Engineer: The target is the galactitol-specific EIIB component of the PTS system: MKKLNVLVACGAGIATSTVVMKKVEDLFAENNIDANLIQIKIAEAASKQDDADMLISTTVLPTEYKIPAIKAMGFLTGLGVDKLQDEILTKAREIQAQ

The starting binder is a nanobody: QVQLVESGGGMVQPGGSLRLSCAASGFTFSGAEMSWVRRAPGKGPEWVSTIFDIIGYISYAESVEGRFTISRDNAKNTLYLQMNSLKPEDTALYYCAKDDDDSYEAVIAYWGQGTQVTVSS

Folding the sequences together gives this model.
């Protein structure tokens, strides 16, 4: 199985991206998905997407990218976490099956 | 129908200030995650700021942090962007933006027509 490169993006400051990083790290560990998680700023996503398989952003992104992008605000709110986790896992497995 | 109408743009000199407004209708504004995005001449869109009241979430792009302040007035269904210490690099068409409440994809579903900000001496 390919090791995934996953970008985790937030606005200025890093505290909320650290929370999202931990939530995704734990989710992947529980589900045996091998991944590198890389913290970035949202403005960096366009330049860094070519070296990544997937983008998880705390909030909305200004445009579409070449890789799947999931909004992960649910990890901060605690709302809809099960469905958010299912969406992340579904995308990760789709990428691995390519 | 979701409608977003931006206003308050104009021409200012470097170091000046402007306050943008976005009048929102067609959805429950008070529970919505709202954003500002800008498009500079010849450039792709750039995320500027997001506010989500339910959890007290406010975030900014590094390029505007400390200079811009996002706010909202839920009684007036209005989103604001206070822009201080403006630079020529801030010249852009500024959009009020909203995602699709039913999607986990990180995409903007709704935009206004934008309001032009020009920072020039």
């Amino acid at each position: 199985m390919k090791k995934l490169n996953v970008l985790v993006a937030c606005g200025a400051g890093i505290a909320t991206s650290t929370v999202v990083m931990k939530k995704v790290e734990d989710l992947f560990a529980e589900n045996n998905i091998d991944a590198n998680l890389i913290q970035i700023k949202i403005a960096e996503a366009a330049s860094k997407q070519d070296d990544a398989d997937m983008l998880i952003s705390t909030t909305v992104l200004p445009t579409e990218y070449k890789i799947p992008a999931i909004k992960a605000m649910g990890f901060l709110t605690g709302l809809g976490v099960d469905k958010l986790q299912d969406e992340i896992l579904t995308k990760a497995r789709e990428i691995q099956a390519q | 129908q979701v409608q977003l109408v931006e206003s308050g743009g104009g021409m200012v000199q470097p170091g000046g200030s402007l306050r943008l407004s976005c009048a929102a209708s067609g959805f429950t504004f008070s529970g919505a995650e709202m954003s500002w995005v800008r498009r500079a001449p010849g450039k792709g869109p750039e995320w500027v700021s997001t506010i989500f009241d339910i959890i007290g979430y406010i975030s900014y792009a590094e390029s505007v942090e400390g200079r811009f302040t996002i706010s909202r007035d839920n009684a007036k269904n209005t989103l604001y962007l206070q822009m201080n210490s403006l630079k020529p690099e801030d010249t852009a068409l500024y959009y009020c933006a909203k995602d699709d409440d039913d999607s986990y994809e990180a995409v903007i579903a709704y935009w206004g027509q934008g309001t032009q900000v020009t920072v020039s001496s």

Where do they meet?

Analyst: With each chain numbered sequentially, the binder's framework covers target Gly11, Ala12, Ile42 and Pro62. CDR2 meets target Thr59 and a helical patch of Met73, Leu76 and Thr77. CDR3 lies along target Val60, Leu61 and the strand carrying Lys71, which CDR1 also reaches. All structures and outcomes here are computed predictions, unverified by measurement.

Engineer: The first candidate combines I55Y in CDR2 with D99E in CDR3. Does it likely improve, impair or maintain binding?

Analyst: It likely impairs binding, so the start remains the running best. Binder Tyr55 keeps target Thr77 but trades Leu76 for Leu79. Binder Glu99 retains the salt bridge to target Lys71 but leaves Val60. Neither swap can be blamed alone.

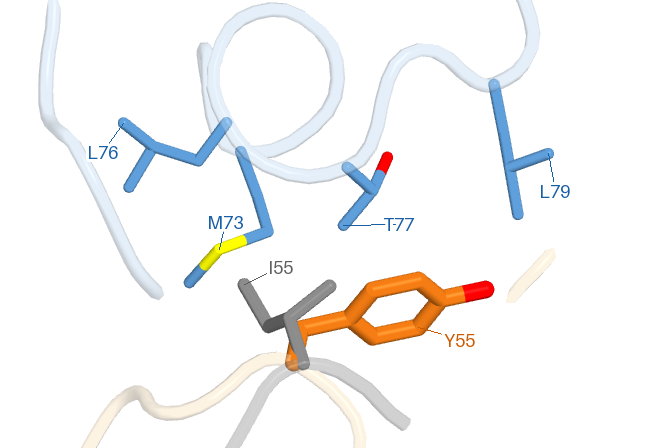
I55Y beside target Met73, Leu76, Thr77 and Leu79, with the old side chain gray, the new one orange and target residues blue. In every panel, a dashed line is a polar contact in that particular model; the text goes by what most predictions agree on, which may be fewer bonds.

Engineer: For I108M in CDR3, which way does predicted binding move?

Analyst: Sharply downward. Like isoleucine, methionine rests against target Val60 and Leu61, and it adds a backbone hydrogen bond to Leu61. The contacts don't explain the drop.

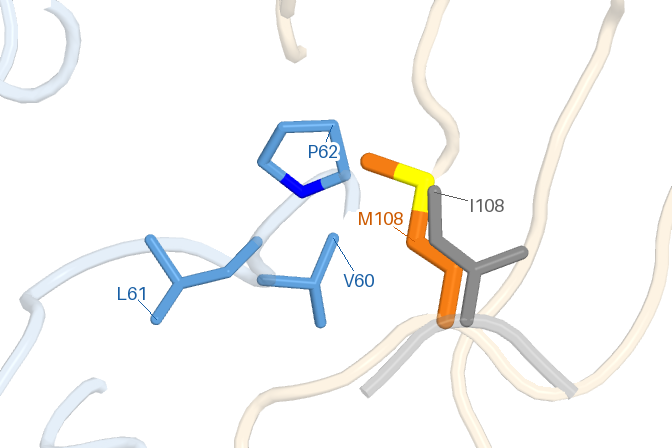
I108M beside target Val60, Leu61 and Pro62.

Engineer: Would S59E in CDR2 be expected to bind any differently from the running best?

Analyst: Yes, more strongly in the prediction, so it is carried forward. Serine only grazes target Gly11, whereas glutamate hydrogen-bonds to the backbone of Gly13. Its longer reach probably lets the carboxylate use this glycine-rich loop's backbone amides.

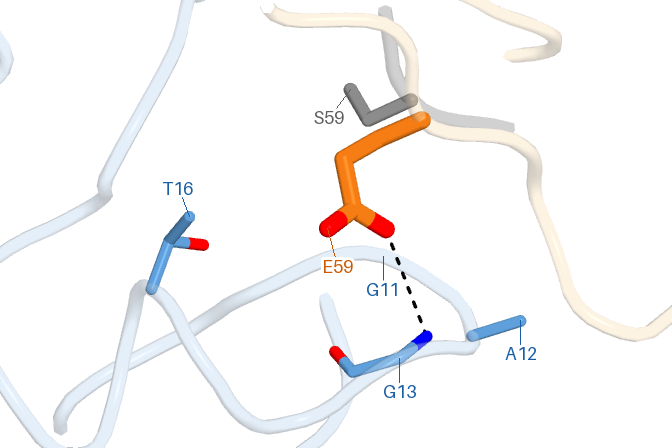
S59E beside target Gly11, Ala12, Gly13 and Thr16.

Engineer: What do F52Y and Y57V, both in CDR2, do to predicted affinity?

Analyst: They lower it. Binder Tyr52 keeps target Met73 but loses Thr77. Binder Tyr57 touches target Thr16, Thr59, Met73 and Leu76 and hydrogen-bonds to Thr58, while valine hardly reaches the surface. Losing that ring is a plausible cause, though the swaps aren't separated.

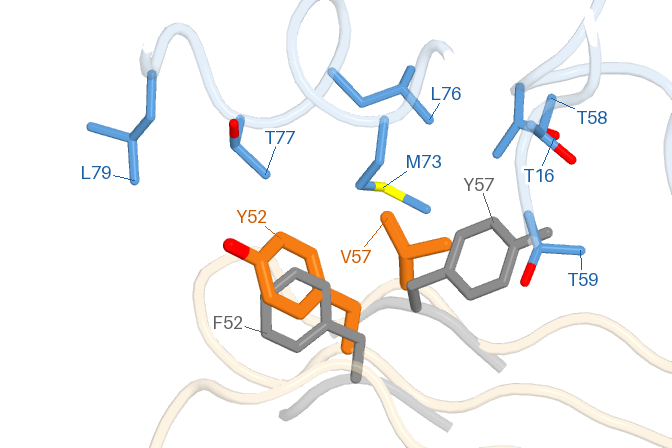
Y57V and F52Y near target Thr16, Thr58, Met73, Leu76 and Thr77.

Engineer: Is Y104R in CDR3 predicted to bind more strongly?

Analyst: No, it appears comparable, and tyrosine stays. Arginine lies against target Glu87 instead of Lys83 and Leu84. Both residues make the backbone hydrogen bond to target Lys71, which may explain the tolerance.

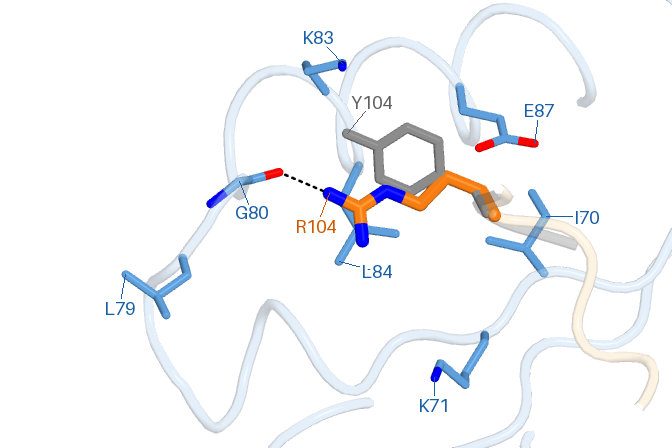
Y104R near target Lys71, Lys83, Leu84 and Glu87.

Engineer: Estimate whether D99R in CDR3 improves, impairs or maintains binding.

Analyst: It likely impairs binding severely. Aspartate forms a salt bridge with target Lys71. Arginine still touches target Val60, but brings a positive charge beside that lysine, so repulsion is the probable cost.

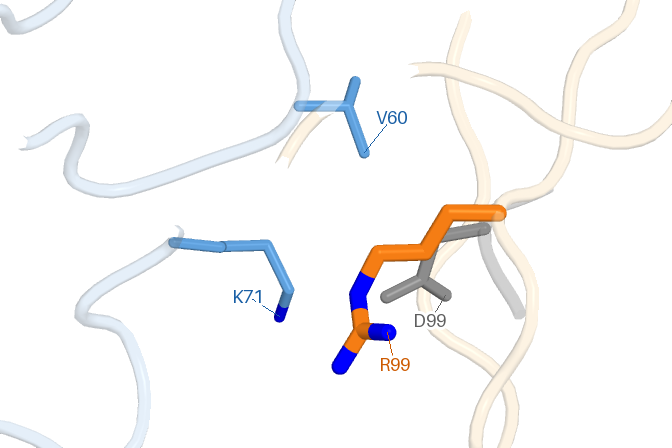
D99R beside target Val60 and Lys71.

Engineer: With F52L in CDR2 and D101E in CDR3, which way does modelled binding go?

Analyst: Upward, and both swaps join the running best. Binder Leu52 keeps a hydrophobic contact with target Met73 while giving up Thr77. Neither acid at binder position 101 touches the target consistently here. The contacts offer no clear reason for the gain, and neither swap earns sole credit.

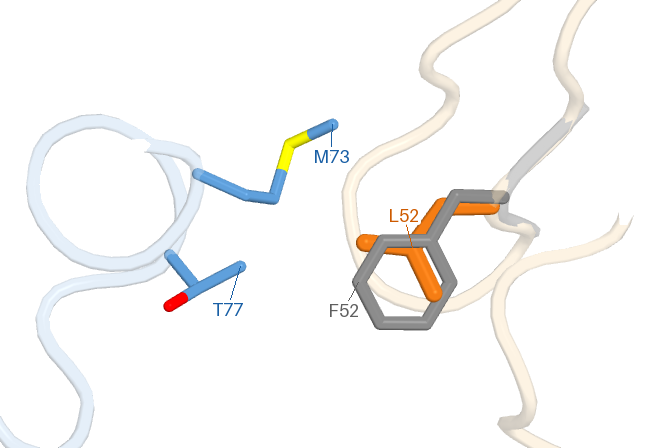
F52L beside target Met73 and Thr77.

Engineer: Would Y57L in CDR2 bind any differently?

Analyst: Yes, it is predicted to bind far more weakly. Leucine retains only target Met73, losing Thr16, Leu76 and the hydrogen bond to Thr58. Hydrophobicity alone seems insufficient: tyrosine's broad ring and hydroxyl probably suit this mix of nonpolar side chains and threonines.

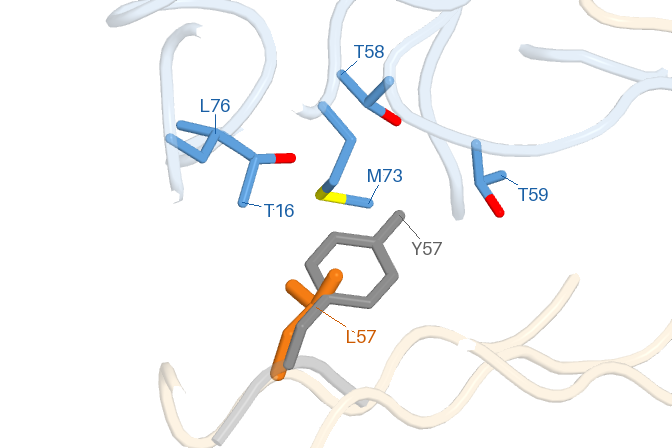
Y57L among target Thr16, Thr58, Thr59, Met73 and Leu76.

Engineer: What do the CDR3 swaps E105R and V107I do to computed affinity?

Analyst: Nothing meaningful, so neither is kept. Binder position 105 only skims target Ala69 and Lys71 with either charge, and Ile107 meets target Glu64 as valine does. Both side chains seem peripheral.

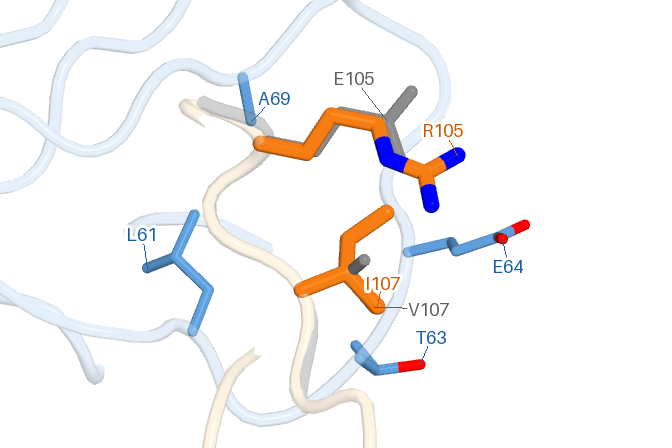
V107I and E105R near target Leu61, Thr63, Glu64 and Ala69.

Engineer: Is the I108P candidate, also in CDR3, predicted to bind more strongly?

Analyst: Yes, it appears to, and it becomes the running best. Proline keeps target Val60 but lets go of Leu61. Elsewhere, binder Glu33, Val37 and Ile54 pick up target Met73, Pro62 and Thr77, respectively, while binder Ala106 loses its backbone bond to target Ala69 and its contact with Lys71. Proline restricts the backbone and may settle the loop favorably, as flexible methionine would not.

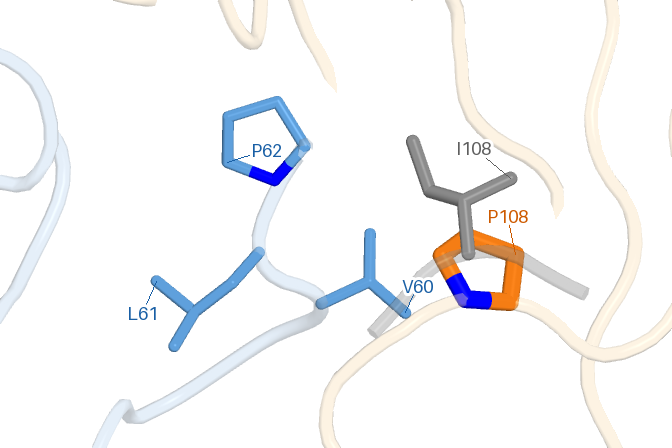
I108P beside target Val60, Leu61 and Pro62.

Engineer: Do T50N and E59D in CDR2 improve, impair or maintain binding?

Analyst: They are expected to impair it greatly. Binder Asn50 preserves threonine's hydrogen bond and packing with target Thr59. Binder Asp59 bonds to the backbone of target Gly11 and Ala12 as well as Gly13. Binder Glu33 and Asp100 lose some contact, but the swapped residues' own contacts don't explain the decline. Extra hydrogen bonds need not mean a better design.

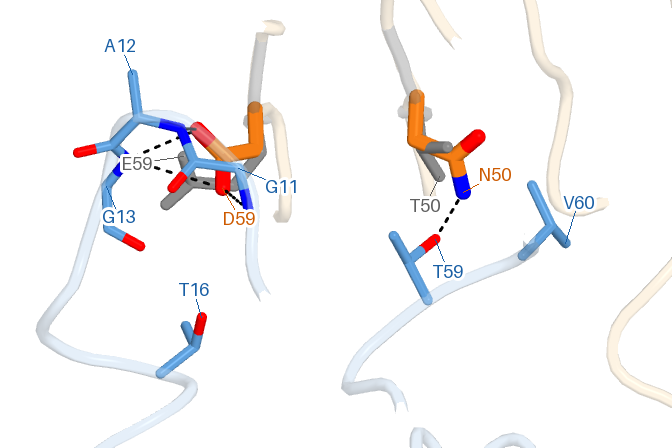
E59D and T50N near target Gly11, Ala12, Gly13 and Thr59.

Engineer: For L52T with Y57T in CDR2, what is the direction of any predicted change?

Analyst: Downward. Both threonines still touch target Met73, but binder position 57 loses target Thr16, Thr58, Thr59 and Leu76. That fits the other tyrosine replacements, although L52T may contribute.

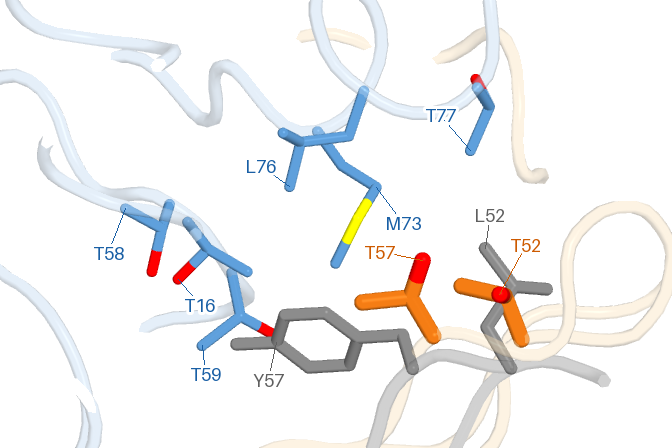
Y57T and L52T near target Thr16, Thr58, Thr59, Met73 and Leu76.

Engineer: Would D99E alone, in CDR3, bind differently from the running best?

Analyst: No, essentially no differently in the prediction, and aspartate stays. Glutamate touches target Val60 and Lys71 without the salt bridge. This suggests that arginine's penalty comes more from its charge or bulk than from the missing bridge.

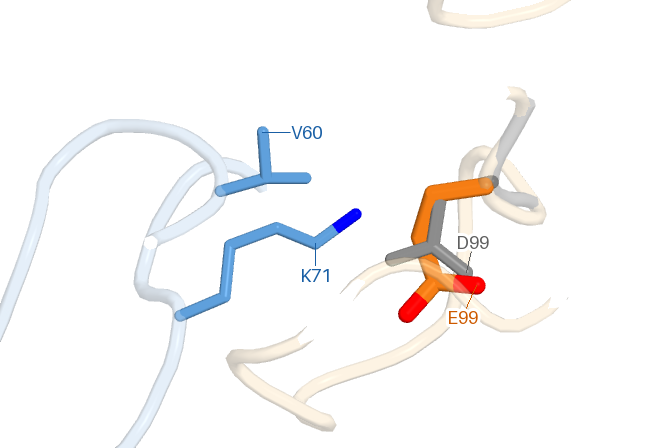
D99E beside target Val60 and Lys71.

Engineer: What does D102Y in CDR3 do to expected affinity?

Analyst: It holds steady, and the swap is dropped. Tyrosine leans on target Leu79 just as aspartate does, and its ring finds no additional partner.

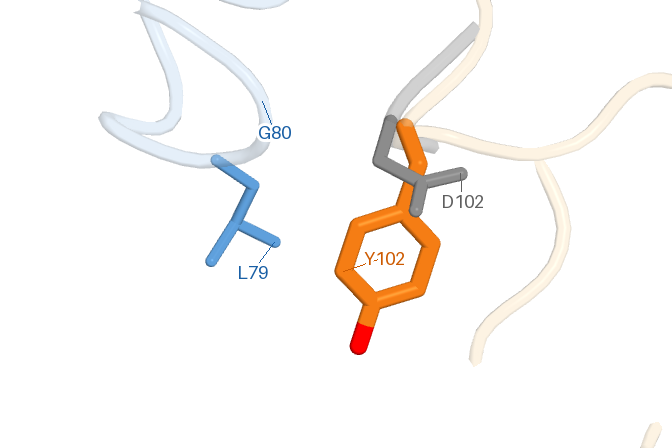
D102Y beside target Leu79 and Gly80.

Engineer: Is D102E, at the same position, predicted to bind more strongly?

Analyst: No, it appears comparable, leaving the running best unchanged. The longer acid also rests on target Leu79, so this contact seems undemanding about side-chain chemistry.

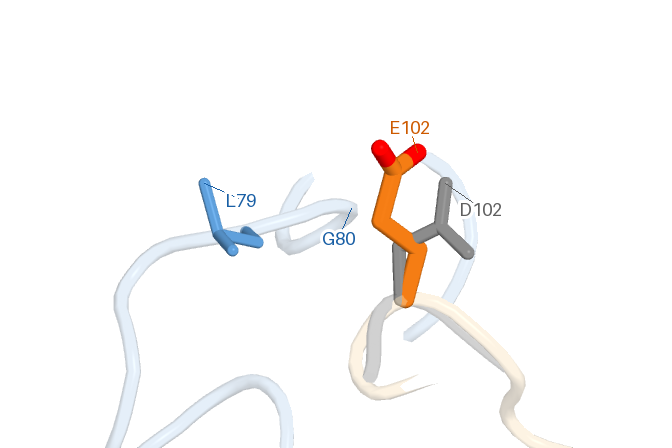
D102E beside target Leu79 and Gly80.

Engineer: Estimate the effect on binding of E33M in CDR1 with P108M in CDR3.

Analyst: The pair likely impairs it severely. Binder Met33 keeps target Met73 but cannot make glutamate's salt bridge to Lys71, and it loses the hydrogen bond to Thr59. Binder Met108 keeps target Val60 and adds packing and a backbone bond with Leu61. The lost polar contacts may matter, but methionine at 108 also fares badly alone, so the blame can't be assigned.

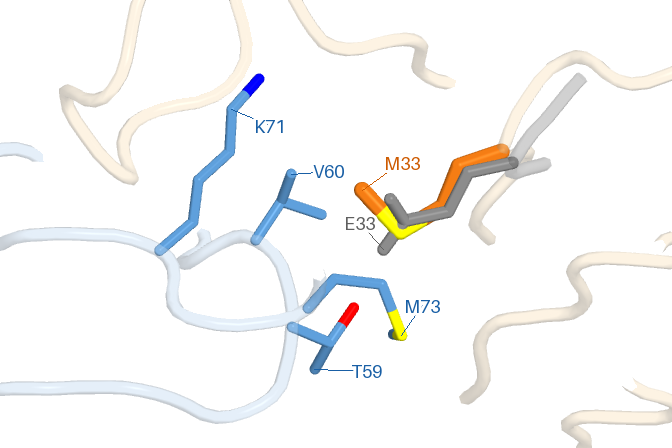
E33M near target Thr59, Val60, Lys71 and Met73.

Engineer: Which design is best overall?

Analyst: The one carrying F52L, S59E, D101E and I108P. It is predicted to bind far better than the start, with a confidently modelled interface: QVQLVESGGGMVQPGGSLRLSCAASGFTFSGAEMSWVRRAPGKGPEWVSTILDIIGYIEYAESVEGRFTISRDNAKNTLYLQMNSLKPEDTALYYCAKDDEDSYEAVPAYWGQGTQVTVSS

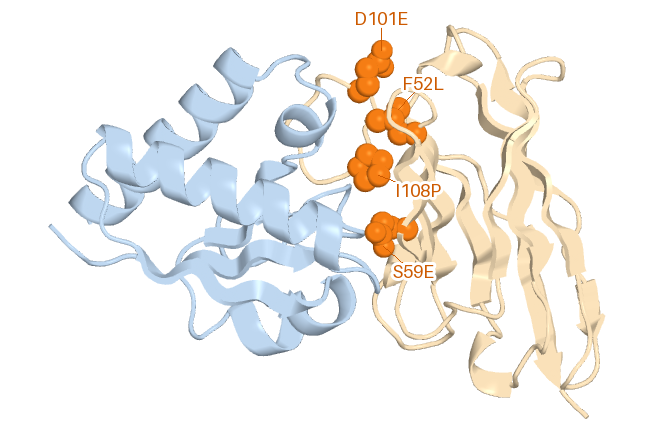
The final complex, with the target pale blue, the binder pale orange and side chains that differ from the start as orange spheres.

Engineer: What does this target want from a binder?

Analyst: The predictions favor tyrosine at binder position 57, spanning the target's threonines, Met73 and Leu76. They also favor glutamate at 59, reaching the backbone of target Gly13, and proline at 108, against target Val60. Binder Leu52 and Glu101 are favored as a pair.

The best design keeps acidic side chains at 33 and 99 beside target Lys71, and binder Thr50 bonded to target Thr59. Binder Trp47 supplies broad packing, and Tyr60, Tyr104 and Ala106 supply backbone hydrogen bonds, though of those four only Tyr104 is varied here. Binder positions 102, 104, 105 and 107 tolerate the swaps tried without benefit.

The predictions argue against arginine at 99, methionine at 108 and smaller, nonaromatic side chains at 57, as well as the pairs T50N with E59D, I55Y with D99E, and E33M with P108M.